# Designing a nanobody against a Pseudovibrio acetyltransferase

The target is an acetyltransferase (GNAT) family protein from Pseudovibrio.

Target sequence: MTLILSSDDAPHFLTQLCDWFAQEWGELDPVNLRQSDLEGPSPLLAISEEGKLIGGLAFTIAPEPQSTTNSIWINALLVAPEHRRKGIASKLVSAAEKAAALKGITELFVYTEYAALYTGCFWELLETKEGNSVLSKALEPRVREEPL

Starting nanobody, numbered sequentially rather than by an antibody scheme: EVQLVESGGGLVQPGGSLRLSCAASGFTSSRASMAWFRQAPGKEREGVSGIIGRRGRTYYADSVKGRFTISSDNAKNTVYLQMNSLRPEDTAVYYCARPNFYGPSWLYPGFMKYWGKGTLVTVSS

All structures and binding outcomes here are computed predictions, not measurements.

## The CDR3 loop

Problem: Does changing binder Phe101 to Val enhance binding?

Solution: Yes, predicted binding is enhanced. Both side chains rest against target Thr60, so a compact hydrophobic group seems sufficient. Nearby, binder Asn100 gains contact with target Asp29, while binder Gly103 loses a backbone hydrogen bond to target Asn75. Val101 is carried forward.

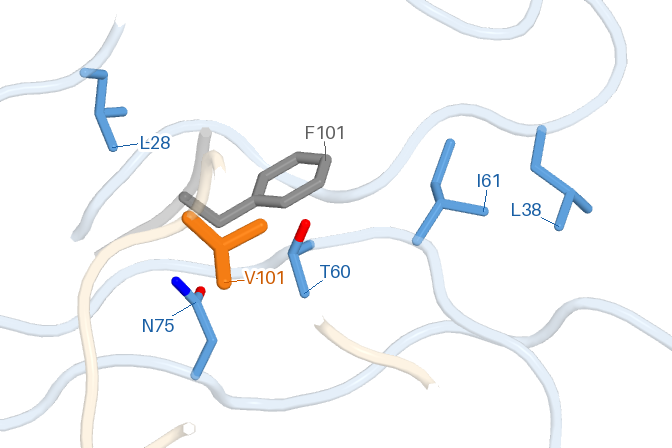
Phe101 to Val near target Thr60 and Asn75, with the old side chain gray, the new one orange and target residues blue. Throughout, dashed lines are the polar contacts of just the one model drawn; some don't hold up in repeat predictions, and the text doesn't count them.

Problem: What is the expected outcome of changing binder Tyr102 to Leu?

Solution: Probably diminished binding. Tyrosine lies against target Phe21, Ala22, Trp25 and Leu28, of which leucine reaches only Phe21 and Trp25. The backbone bond to target Asn75 survives, suggesting that the cost lies in covering this hydrophobic patch less fully. Tyr102 stays.

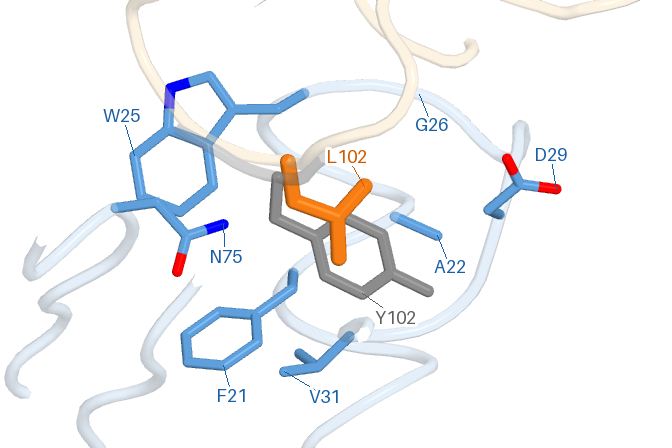
Tyr102 to Leu beside target Phe21, Ala22 and Trp25.

Problem: Does changing binder Leu107 to Met and Gly110 to Asn weaken binding?

Solution: No, predicted binding looks unaffected. Methionine meets target Glu130 as leucine does. Asn110 hydrogen-bonds to the backbone of target Pro63 and Glu64, but binder Tyr108 loses its own bond to that proline, perhaps an even trade. Neither change is kept.

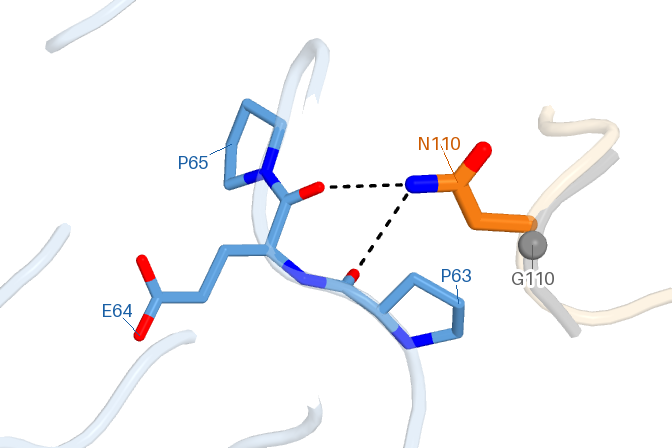
Gly110 to Asn beside target Pro63, Glu64 and Pro65.

Problem: Please say whether changing binder Tyr102 to Glu and Pro104 to Tyr tends to improve or spoil binding.

Solution: It is predicted to spoil it badly, and the pair is discarded. The variant cannot be placed reliably on the target, so its contacts are unknown. A charge plausibly suits Tyr102's hydrophobic patch poorly, and a bulky ring may not fit where Pro104 meets target Trp25.

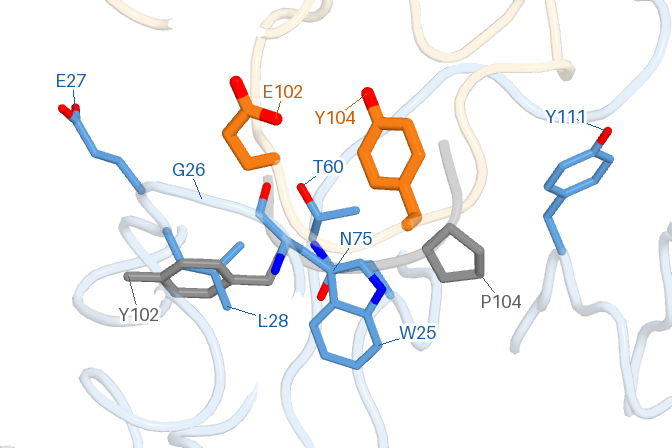
Tyr102 to Glu and Pro104 to Tyr, with target Trp25, Leu28 and Asn75.

Problem: Is the nanobody with Arg98 to Trp and Pro104 to Tyr a poorer binder than the best design so far?

Solution: Yes, it is modelled as poorer. Arg98's salt bridge to target Asp29 disappears, and tryptophan only grazes target Glu27. Tyr104 merely brushes target Trp25, against which proline sits closely. Either loss could be responsible, and both changes are dropped.

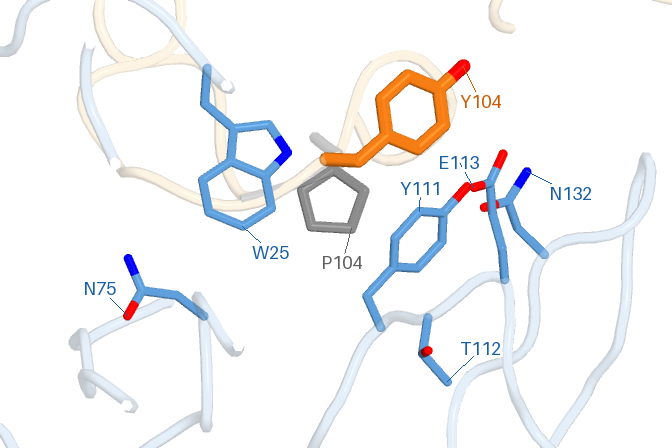
Pro104 to Tyr near target Trp25, Asn75 and Asn132.

Problem: Is binding enhanced by changing binder Leu107 to Asn?

Solution: No, predicted binding is essentially unaltered. Packing against target Glu130 gives way to hydrogen bonds with target Tyr111 and the backbone of target Lys129. These may only repay the cost of stripping water from the amide. Leu107 stays.

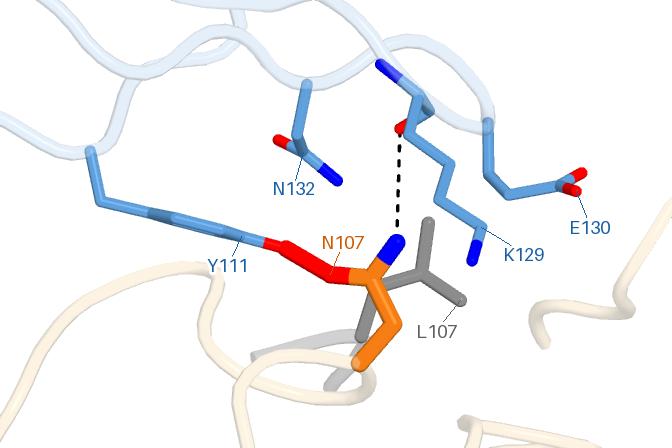
Leu107 to Asn near target Tyr111, Lys129 and Glu130.

## CDR1 and CDR2 alongside CDR3

Problem: What is the expected outcome of changing binder Ser29 to Tyr in CDR1?

Solution: Probably unchanged binding. Serine hardly reaches the target, whereas the ring leans on target Glu27 and Pro30. However, binder Thr28 loses its contacts with target Asp29 and Pro30, which may cancel the gain. The change is not adopted.

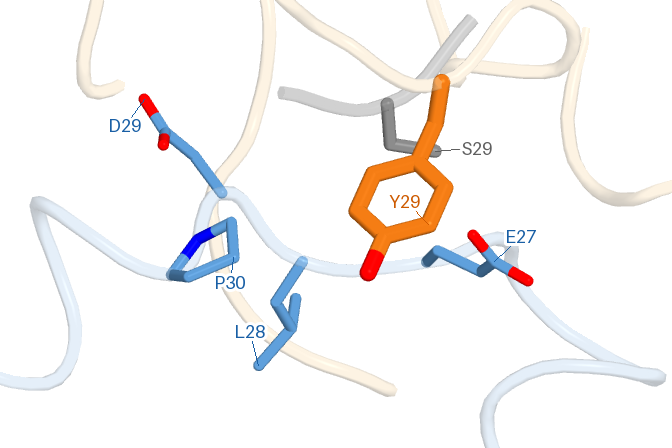
Ser29 to Tyr beside target Glu27, Asp29 and Pro30.

Problem: Does changing binder Arg54 to Ala in CDR2 and Tyr108 to Trp in CDR3 weaken binding?

Solution: No, modelled binding looks unaffected. Alanine gives up a salt bridge to target Glu27. Tryptophan loses the hydrogen bond to target Pro63 but still lies against target Trp73 and Tyr111, adding Pro65, Glu127 and Val134. Broader packing may offset the polar losses. Neither change is kept.

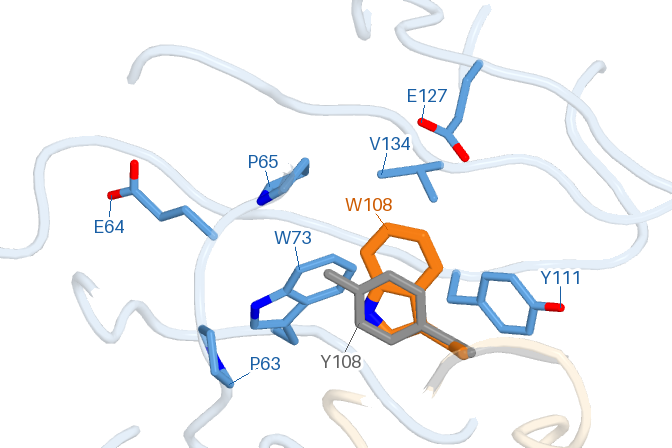
Tyr108 to Trp among target Pro65, Trp73, Tyr111 and Val134.

Problem: Is the nanobody with Ala32 to Pro in CDR1 and Val101 to Lys in CDR3 a poorer binder than the best design so far?

Solution: Yes, it is predicted to be poorer and is set aside. Proline, like alanine, only skims target Glu27, while lysine leaves target Thr60 for Asn75. A charge may be unwelcome in valine's place, or proline may strain CDR1, where binder Phe27 and Thr28 lose hold of target Asp29.

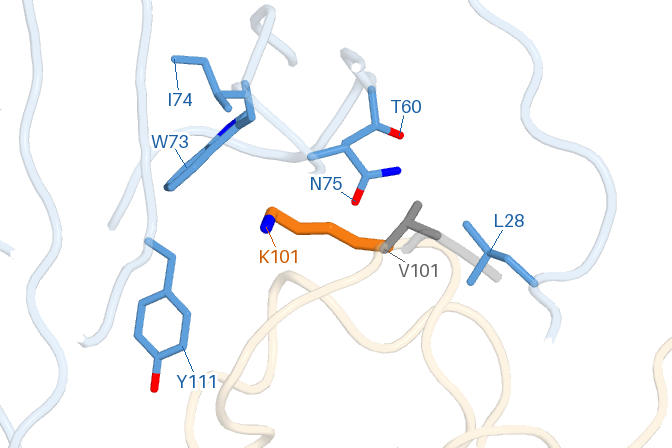
Val101 to Lys near target Thr60, Trp73 and Asn75.

Problem: Would changing binder Ala32 to Leu and Tyr108 to Asp tend to improve or spoil binding?

Solution: It is expected to spoil it severely. Aspartate gives up tyrosine's bond to target Pro63 and its packing against target Trp73 and Tyr111, an aromatic surface ill suited to a short acid. That is a likely cause, though Leu32, which finds no stable contact, may contribute. Both changes are dropped.

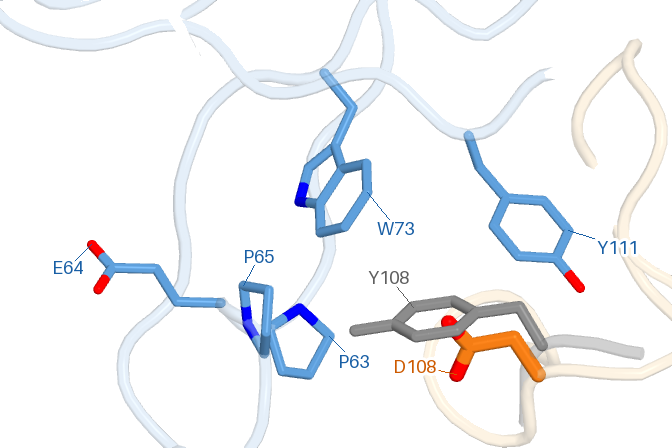
Tyr108 to Asp near target Pro63, Trp73 and Tyr111.

Problem: Is binding enhanced by changing binder Ser33 to Thr in CDR1 and Arg98 to Gly in CDR3?

Solution: No, predicted binding is greatly diminished. Serine's hydrogen bond to the backbone of target Trp25 is lost, as is arginine's salt bridge to target Asp29. Glycine may also loosen the base of CDR3. The effects cannot be separated, and neither change is kept.

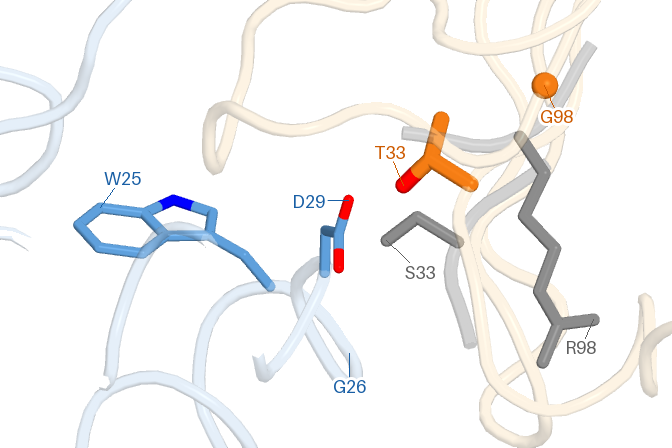
Ser33 to Thr and Arg98 to Gly, with target Trp25, Gly26 and Asp29.

Problem: What is the expected outcome of changing binder Arg54 to Pro in CDR2 and Lys113 to Ala in CDR3?

Solution: Probably improved binding, and both changes are carried forward. Proline keeps contact with target Gln23 but forfeits the salt bridge to target Glu27. Alanine loses lysine's faint touch on target Asn32, and binder Thr28 loses its bonds to target Asp29. These contacts do not explain the gain, though proline might steady CDR2.

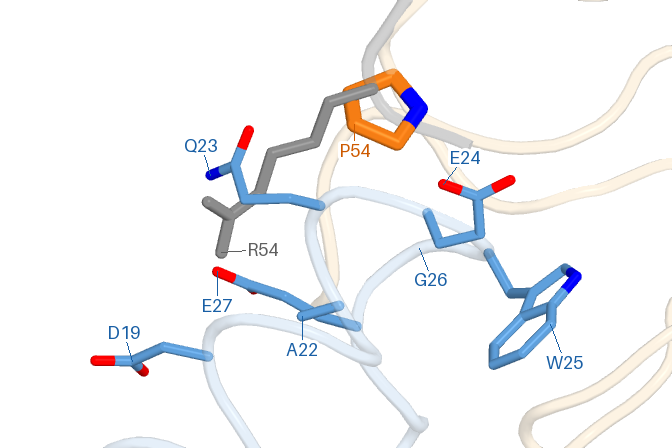
Arg54 to Pro near target Gln23 and Glu27.

## The flanks of CDR3 and neighbouring loops

Problem: Is the nanobody with Asn100 to Tyr and Met112 to Glu in CDR3 a poorer binder than the best design so far?

Solution: Yes, it is computed to be poorer. Asn100 nestles against target Leu28 and Asp29, bonding to the latter's backbone, whereas tyrosine bonds to target Arg34 and Ile61. Binder position 112 only grazes target Arg34 either way. Losing asparagine's fit may be the cost, though the added charge could also matter. Both changes are dropped.

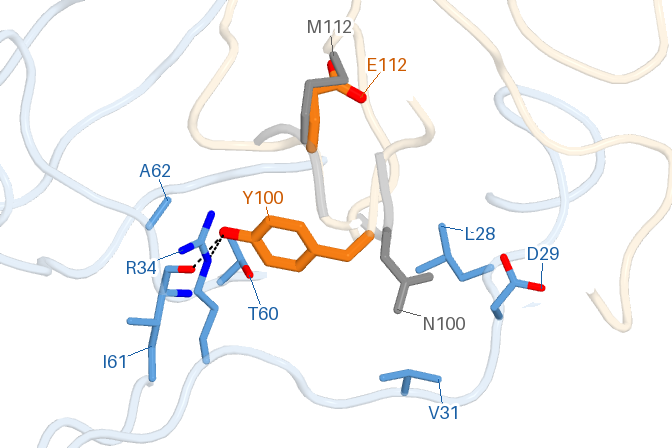
Asn100 to Tyr and Met112 to Glu, with target Asp29, Arg34 and Ile61.

Problem: Does changing binder Gly53 to Phe in CDR2 and Gly110 to Asp in CDR3 weaken binding?

Solution: Yes, it is predicted to. Phe53 turns a glancing contact into a backbone bond with target Gly26. Asp110 rests on target Pro63, but glycine's backbone bond to target Arg34 goes, as does binder Tyr108's bond to that proline. Either site may need glycine's small size or flexibility, and both glycines stay.

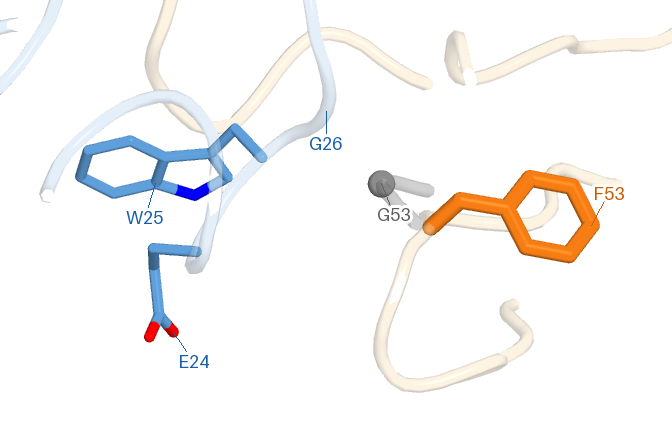
Gly53 to Phe beside target Glu24, Trp25 and Gly26.

Problem: With Pro54 and Ala113 now in the binder, does changing its Leu107 to Asn tend to improve or spoil binding?

Solution: It seems to do neither in the prediction. A hydrogen bond to target Tyr111 replaces packing against target Glu130 and Asn132, apparently another even exchange. The variant is not adopted.

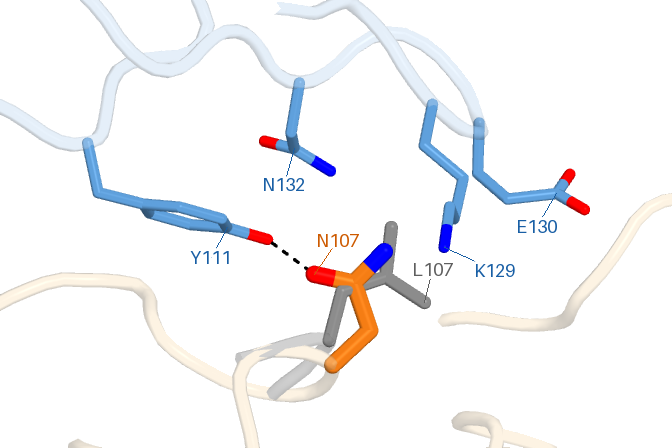
Leu107 to Asn near target Tyr111, Glu130 and Asn132.

Problem: Is binding enhanced by changing binder Ser29 to Val together with Leu107 to Asn?

Solution: Yes, predicted binding is enhanced, and both changes are kept. Valine gives up serine's hydrogen bonds to target Leu28 and Asp29, while binder Arg31 gains a salt bridge, a backbone bond and packing with target Glu27. Asn107 still touches target Glu130 and bonds through its backbone to target Tyr111. Binder Arg98 loses its bridge to target Asp29, and binder Tyr102 its contact with target Trp25. Since Asn107 alone is neutral, Val29 or the combination probably helps, perhaps by letting CDR1 resettle.

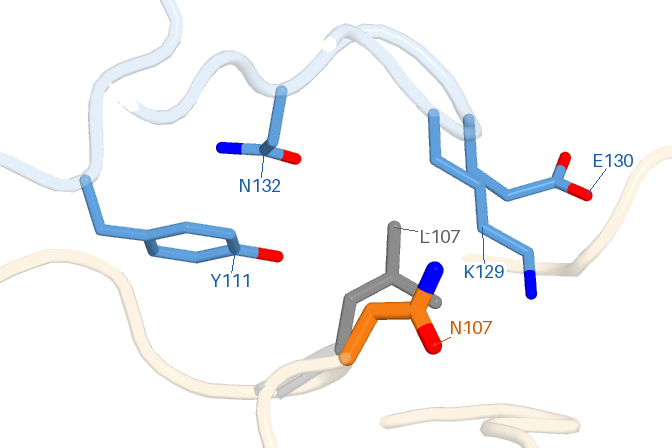
Leu107 to Asn with target Tyr111, Lys129 and Glu130.

## The whole interface

The best design overall carries Ser29 to Val, Arg54 to Pro, Phe101 to Val, Leu107 to Asn and Lys113 to Ala. It is predicted to bind far better than the starting nanobody, with a confidently modelled interface.

Final sequence: EVQLVESGGGLVQPGGSLRLSCAASGFTVSRASMAWFRQAPGKEREGVSGIIGPRGRTYYADSVKGRFTISSDNAKNTVYLQMNSLRPEDTAVYYCARPNVYGPSWNYPGFMAYWGKGTLVTVSS

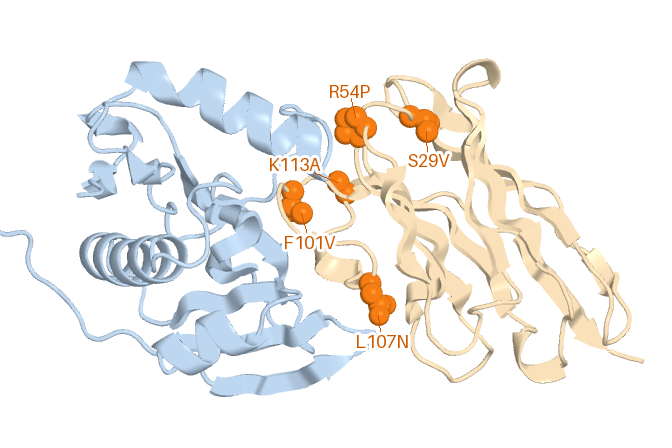
The final complex, with the target pale blue, the binder pale orange and the changed side chains as orange spheres.

The predictions favor aromatic side chains on two target patches. Binder Tyr102 covers target Phe21, Ala22 and Leu28, while binder Tyr108 and Phe111 cover target Trp73 and Tyr111. Tryptophan appears tolerable at binder position 108, and compact, nonpolar Val101 and Pro104 suit the same loop.

Around these patches, the target's acidic stretch from Glu24 to Asp29 favors basic and hydrogen-bonding partners, supplied by binder Arg31, Ser33, Arg55, Arg57, Arg98 and Asn100. Not every salt bridge is needed, since binder Pro54 and Val29 each arrive in a favored pair that gives one up.

The predictions argue against shrinking binder Tyr102 to leucine. On the evidence of paired changes only, they also disfavor charges at binder positions 101, 102 and 108, bulky rings at 53, 100 and 104, and replacing Arg98 with tryptophan or glycine.